# Interface edits in a minibinder against a DUF5625 domain-containing protein

The surface covered by the starting 65-residue minibinder comprised an exposed β-strand, a nearby loop phenylalanine and the C-terminal methionine of its target, a DUF5625 domain-containing protein from Gammaproteobacteria. All structures and binding effects described here were computed, not measured.

Target sequence: MMFKQKLVLSLAFLFLSACASSTKNIKVGQGLETNQGIVVTKIHSNWDGYNNPLLADLEFIFSQKEGKKKGYKFVLTKADDLKVVALPAGDYQWFRILFGNYYMELEGGFTIKSNEITYIGDIYSQLNLGMFSMSGETRVTDESAQIKNDLQAHFPKLLEIHKITTDLTLLKQM

Starting binder: MSKRVIKRFGLLSKSGDILFQVTIYEDDNGNKFARVEAKSDKYEELARMFKKNYPDIPYEVVRIN

Predicted starting complex, target first:
Amino acid sequence: MMFKQKLVLSLAFLFLSACASSTKNIKVGQGLETNQGIVVTKIHSNWDGYNNPLLADLEFIFSQKEGKKKGYKFVLTKADDLKVVALPAGDYQWFRILFGNYYMELEGGFTIKSNEITYIGDIYSQLNLGMFSMSGETRVTDESAQIKNDLQAHFPKLLEIHKITTDLTLLKQM
Amino acid sequence: MSKRVIKRFGLLSKSGDILFQVTIYEDDNGNKFARVEAKSDKYEELARMFKKNYPDIPYEVVRIN
Repeated sequence: MMFKQKLVLSLAFLFLSACASSTKNIKVGQGLETNQGIVVTKIHSNWDGYNNPLLADLEFIFSQKEGKKKGYKFVLTKADDLKVVALPAGDYQWFRILFGNYYMELEGGFTIKSNEITYIGDIYSQLNLGMFSMSGETRVTDESAQIKNDLQAHFPKLLEIHKITTDLTLLKQM
Repeated sequence: MSKRVIKRFGLLSKSGDILFQVTIYEDDNGNKFARVEAKSDKYEELARMFKKNYPDIPYEVVRIN
């Protein structure tokens, strides 16, 4: 009984990871498609796979909670990595942090509203870098003032067009 | 049952199979227990490193094929 349930869940998670689309920041001046919203976060981590060729990338994998349940990922590309991504509106759930072949499961989610910017908080991910360590800590902070400054600097018209709301993600490492 | 998963992490093969997985449970009294699933003798060594990182959590090792 538990065997079958665990196997089914494992297969679903493997499929989700294989199908997760890498997100990209919107382009300056990019419009939204029907039923899209914008999610904003900044990811901070001690894991620097973007600088160290011996390390894999750090990926935060999540999916739509309803509908097609399509998977997406944020891939860390620099220190203090600002993500500004257009996605279909709806509820999303976290799946896992993946760094190379290592993973840590996540719990929680966030909601994207149509034609709005949702700031889900700054995500801090402290990963243990020991040879056999598989642990880490995550936390979410509200840096709304700094995020608005970042958006003004990198996307100067975005806040004129779209309402921004802070709705901190429930992100918990399992 | 009164036990709940509070942490799960591991190592995947390139094909996505679990080579090593740690699940940490917590009961209603706050007692923690771990289940370490390992596919080979080398991954049992990784399970012993779990004890190094979590010395106060009792664990069992389960070999998987």

The binder's first strand paired with the target backbone, joining Arg8, Gly10 and Leu12 to target Glu105, Tyr103 and Asn101, respectively. Its helix rested against target Phe132. Each mutant was made from and compared with the incumbent, the best design up to that point.

## 1. Mutant R8V, F9D, L12K, S13Q

In the first strand, Arg8 formed a salt bridge with target Glu105, Phe9 contacted target Met104, and Leu12 lay against target Tyr103. Loop residue Ser13 grazed target Asn101. The predicted effect on binding was unfavorable, and the starting design was kept. The mutant could not be placed reliably, perhaps because it sacrificed a charge pair and hydrophobic packing together.

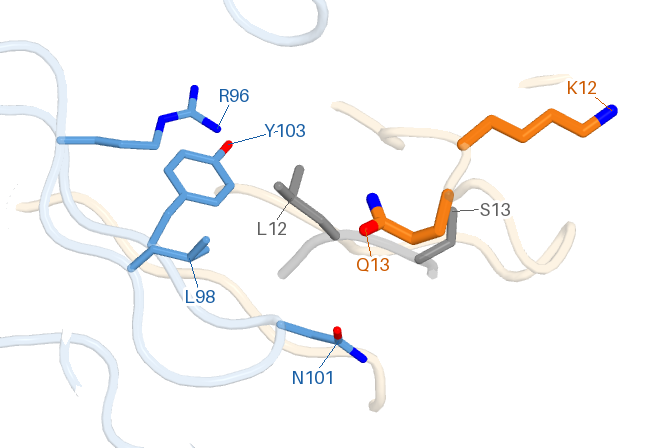
L12K and S13Q, overlaid on the earlier pose near target Arg96, Leu98, Asn101 and Tyr103, with old side chains gray, new ones orange and target residues blue. Only one of the repeated predictions is pictured each time, with dashes for its possible hydrogen bonds; the text counts only contacts that most of the models share.

## 2. Mutant L12S, Q21E

Both binder positions met target Tyr103, Leu12 through packing and second-strand Gln21 through a hydrogen bond. The pair amounted to a downgrade in predicted binding and was dropped. No dependable bound arrangement emerged. Serine may have been too small and polar to cover the ring, although the new charge at position 21 could also have contributed.

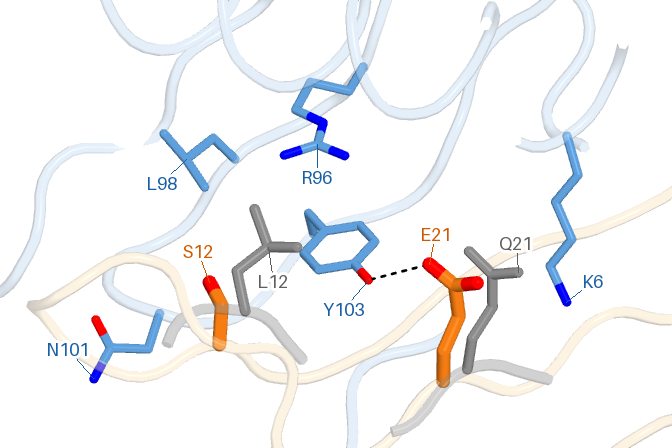
L12S and Q21E with target Arg96, Leu98, Asn101 and Tyr103.

## 3. Mutant L11K, D17S, F20Y, M49L

First-strand Leu11 lay against target Asn101 and Tyr102, while loop residue Asp17 had no lasting contact. Second-strand Phe20 brushed target Tyr103, and helix residue Met49 met target Phe132. For binding, the combination was predicted to be beneficial, and it became the incumbent.

Lys11 kept the packing and added a hydrogen bond to target Tyr102, as suits a long aliphatic chain with a polar tip. Tyr20 lightly touched target Tyr102, Tyr103 and Phe132, Leu49 stayed on Phe132, and Ser17 remained unengaged. The new bond may have helped, but no edit was isolated.

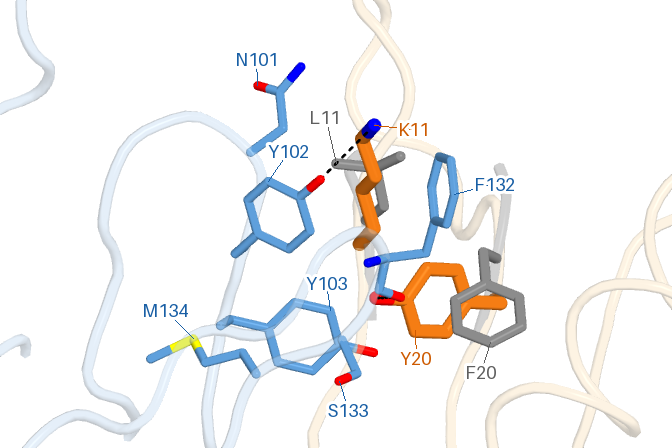
L11K and F20Y with target Asn101, Tyr102, Tyr103 and Phe132.

## 4. Mutant V5I, K7L, K11R, S13D

First-strand Val5 and Lys7 skimmed the target's C-terminus, Lys11 engaged target Asn101 and Tyr102, and Ser13 grazed that asparagine. The mutant's expected affinity sank below that of the incumbent, which was retained. The binder shifted, and Ile5 and Asp13 made no stable contact. Arg11 hydrogen-bonded to target Asn101 and Tyr102, and Phe9 reached target Ser133, but these gains apparently did not compensate.

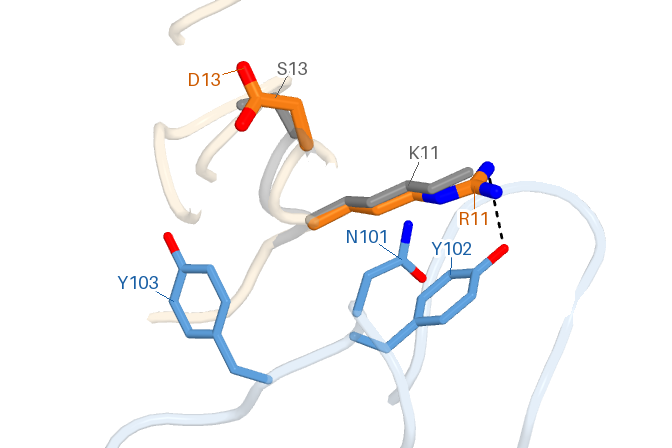
K11R and S13D with target Asn101, Tyr102 and Tyr103.

## 5. Mutant Q21H

Gln21, in the second strand, hydrogen-bonded to target Tyr103. Q21H strengthened modelled binding and was carried forward. His21 preserved the bond and also packed against the tyrosine, while binder Phe9 gained contact with target Ser133. Imidazole probably suited this site because it combines hydrogen bonding with a flat surface for an aromatic neighbor.

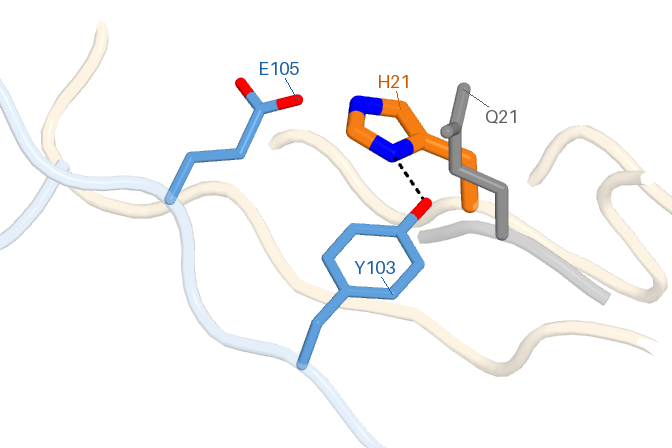
Q21H with target Tyr103 and Glu105.

## 6. Mutant V5L, F9V, L12I, F50M

Val5 contacted target Met174, Phe9 spanned target Met104, Phe132 and Ser133, and Leu12 engaged target Asn101 and Tyr103. Helix residue Phe50 met target Phe132. The mutant was predicted to associate far less readily than the incumbent and was discarded.

In the shifted complex, Leu5 kept its contact and Ile12 added target Leu98. However, Val9 reached only target Met104, and binder Tyr20, Val22 and Met50 all lost their hold on target Phe132. Removing both aromatic rings plausibly dismantled the hydrophobic cluster around that residue.

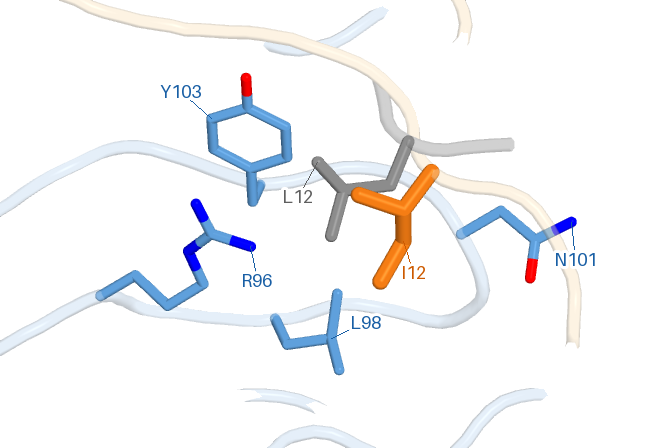
L12I with target Arg96, Leu98, Asn101 and Tyr103.

## 7. Mutant F9I

The binder's Phe9 ring bridged target strand residue Met104 and target loop residues Phe132 and Ser133. The computed effect of F9I on binding was strongly unfavorable, so phenylalanine stayed. Ile9 no longer reached Ser133, and the hydrogen bond from binder Tyr20 moved from the backbone of target Phe132 to that of Met131. Hydrophobicity alone seemed insufficient: the shorter, branched side chain probably seated the loop differently.

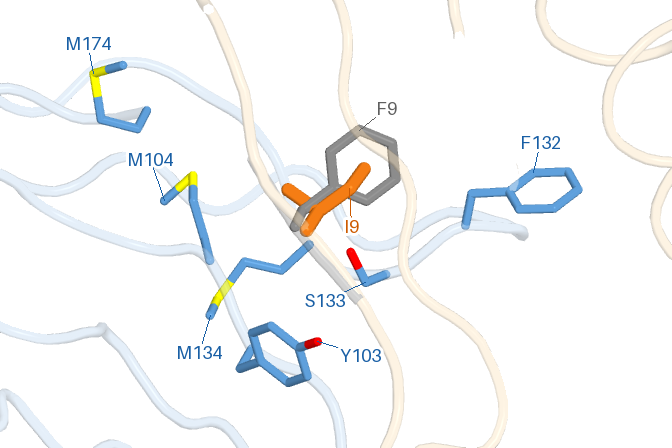
F9I with target Met104, Phe132 and Ser133.

## 8. Mutant Y20A

In the incumbent, Tyr20 leaned on target Phe132 and hydrogen-bonded to its backbone. Y20A represented a downgrade in predicted binding and was not adopted. Ala20 lost both interactions and only brushed target Tyr103. New packing between binder Leu49 and target Met131 apparently could not replace the ring and its hydroxyl.

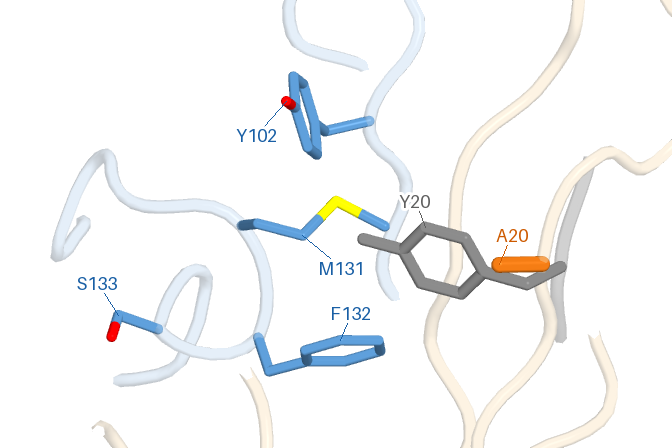
Y20A with target Tyr102, Met131, Phe132 and Ser133.

## 9. Mutant R8L, G10M

Arg8 made backbone bonds to target Glu105 and Met174 besides its salt bridge, and Gly10 paired with target Tyr103. For binding, the edits were predicted to be highly detrimental, and the incumbent stood. No well-defined complex was obtained. Loss of the charge, crowding of the paired strands by methionine, or both could have been responsible.

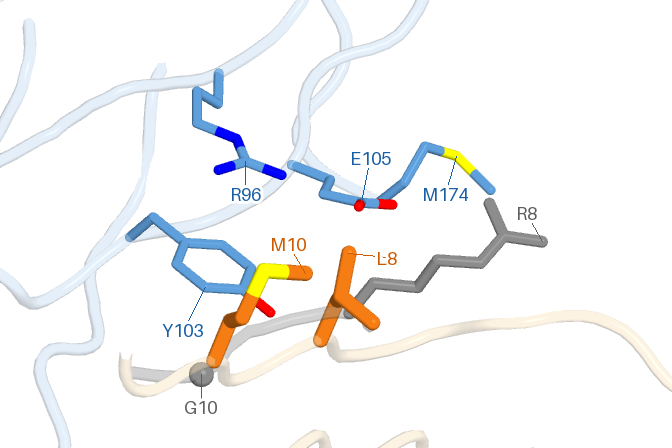
R8L and G10M, overlaid on the earlier pose near target Arg96, Tyr103, Glu105 and Met174.

## 10. Mutant F9W, K11R, V22S, L46V

Phe9, second-strand Val22 and helix residue Leu46 all contacted target Phe132, while Lys11 hydrogen-bonded to target Tyr102. Expected affinity fell far below the incumbent's, and the mutant was set aside. The binder moved, and Trp9 bonded to the backbone of target Phe132 instead of packing against it. Val46 kept its contact, Ser22 barely reached the phenylalanine, and Arg11 lacked lysine's hydrogen bond. Poorer burial of Phe132 was a plausible cause.

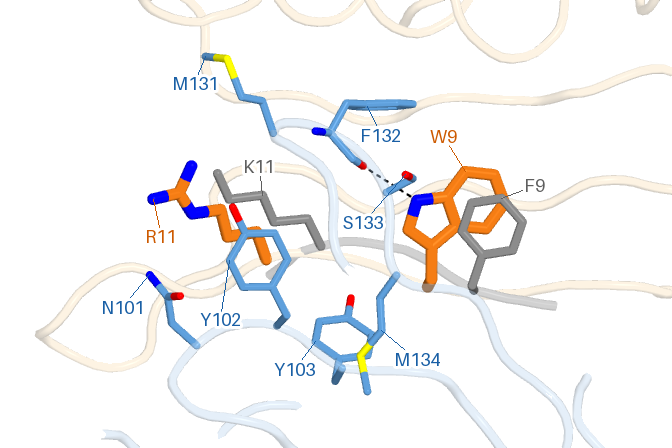
F9W and K11R with target Asn101, Tyr102, Phe132 and Ser133.

## 11. Mutant R8K

Arg8 engaged target Glu105 and Met174 through backbone bonds and packing, and paired its charge with the glutamate. R8K left predicted binding essentially unchanged, and arginine was retained. Lys8 lost the methionine but kept each type of contact with Glu105, suggesting that either positive side chain could serve.

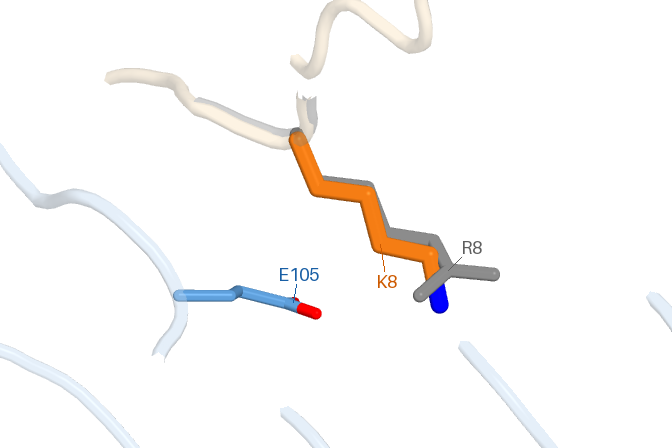
R8K beside target Glu105, with the old binder overlaid on the new pose.

## 12. Mutant L46I, K52E

Both edits lay in the binder's helix, where Leu46 contacted target Phe132 and Lys52 had no persistent target partner. The mutant was predicted to associate far more readily than the incumbent and replaced it.

Ile46 only grazed Phe132, and Glu52 remained unengaged. Binder Tyr54 gained a hydrogen bond to target Ser133, whereas Phe9 lost its packing against Phe132 and Leu12 lost a bond to target Asn101 but stayed backbone-paired. These contacts did not readily explain so large a gain; altered helix seating or overall charge might have contributed.

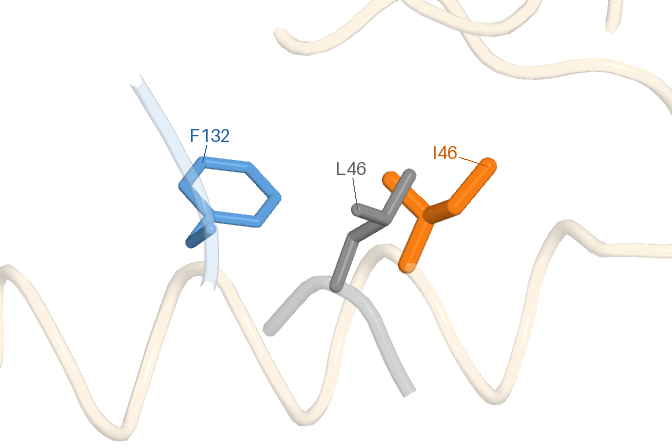
L46I with target Phe132.

## 13. Mutant R8K, G16L, I46L, L49A

Arg8 now formed salt bridges with target Glu105 and Glu107, and loop residue Gly16 skimmed target Leu14. Ile46 touched target Phe132 lightly, and Leu49 more fully. The computed effect on binding was strongly unfavorable, and no edit was kept.

Lys8 made neither salt bridge, Leu46 had no stable contact, and binder Tyr54 lost its bond to target Ser133. Ala49 still met Phe132, and Leu16 reached target Ala18. The lost polar contacts may have mattered, although R8K alone had been neutral in the previous incumbent.

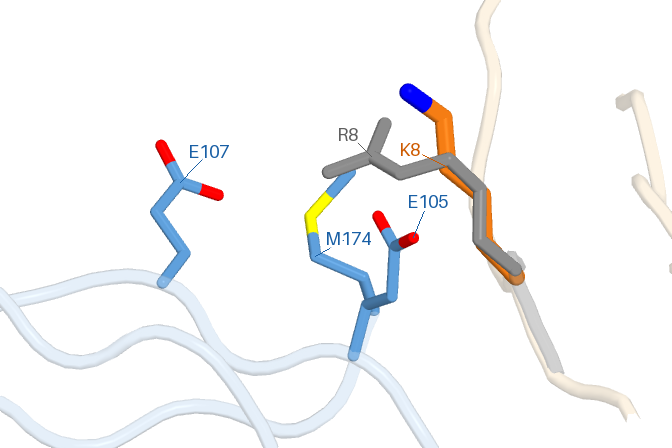
R8K with target Glu105, Glu107 and Met174.

## 14. Mutant R8P, F50Y

Arg8 supplied its salt bridges and backbone pairing with target Glu105, while Phe50 rested on target Phe132. The edits amounted to a large downgrade in predicted binding and were rejected. The binder's placement became uncertain. Proline, lacking both charge and an amide hydrogen, probably disrupted strand pairing, though the added hydroxyl at position 50 was not tested separately.

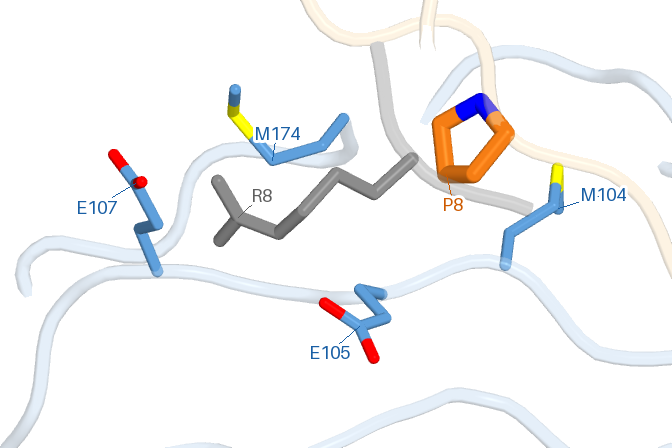
R8P, overlaid on the earlier pose near target Met104, Glu105, Glu107 and Met174.

## 15. Mutant I18R

Binder loop residue Ile18 lay against Phe13 in a target helix. For binding, I18R was predicted to be neutral, and the incumbent remained. Arg18 gave up that contact and merely brushed target Tyr103, suggesting that this hydrophobic contact contributed little.

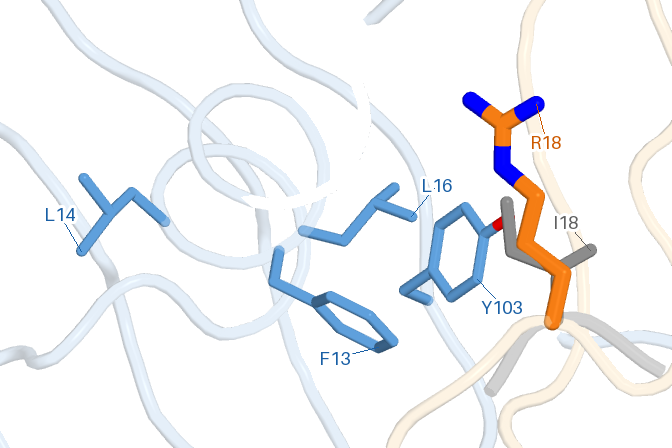
I18R with target Phe13, Leu14, Leu16 and Tyr103.

## 16. Mutant I18R, K51R

Ile18, which contacted target Phe13, was replaced together with helix residue Lys51, which had no regular target contact. Expected affinity stayed about level with the incumbent's, and neither edit was adopted. Arg18 grazed target Tyr103 and Glu105, while Arg51 stayed unengaged, consistent with both positions being peripheral.

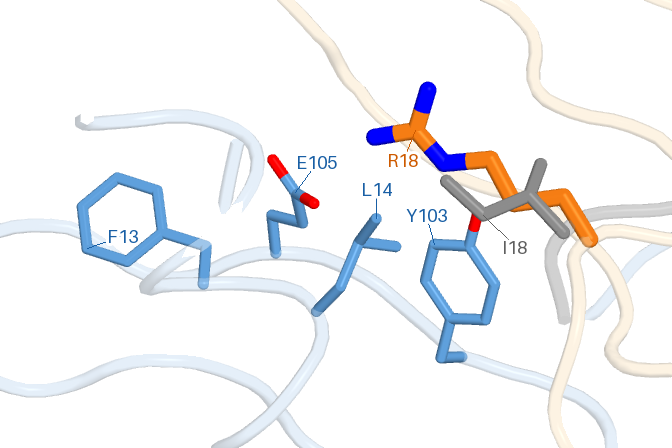
I18R with target Phe13, Leu14, Tyr103 and Glu105.

## Final design and target preferences

The best design was mutant 12, carrying L11K, D17S, F20Y, Q21H, L46I, M49L and K52E. Its predicted binding far exceeded that of the start, and its interface was modelled with confidence.

Final binder: MSKRVIKRFGKLSKSGSILYHVTIYEDDNGNKFARVEAKSDKYEEIARLFKENYPDIPYEVVRIN

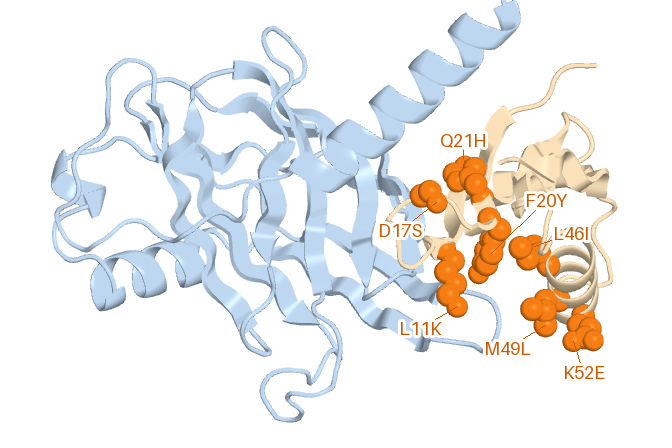
The final complex, with the target pale blue, the binder pale orange and side chains differing from the start as orange spheres.

The predictions favored a binder strand paired along target Asn101 to Glu105. On it, position 8 offered a positive charge to the target glutamates, position 9 called for phenylalanine, and Gly10, Lys11 and Leu12 completed the contact, although these three were edited only in combinations. Histidine at binder position 21 was preferred to glutamine beside target Tyr103.

They also favored enclosing target Phe132 with binder Tyr20, Val22, Leu49, Phe50 and Tyr54, the tyrosines adding hydrogen bonds to the target loop. Binder Ile46 and Glu52 were favored as a pair, and positions 18 and 51 tolerated arginine. The predictions argued against isoleucine at position 9, truncation of Tyr20, and combinations that removed the charge at position 8, put proline in the paired strand or loosened the packing around target Phe132.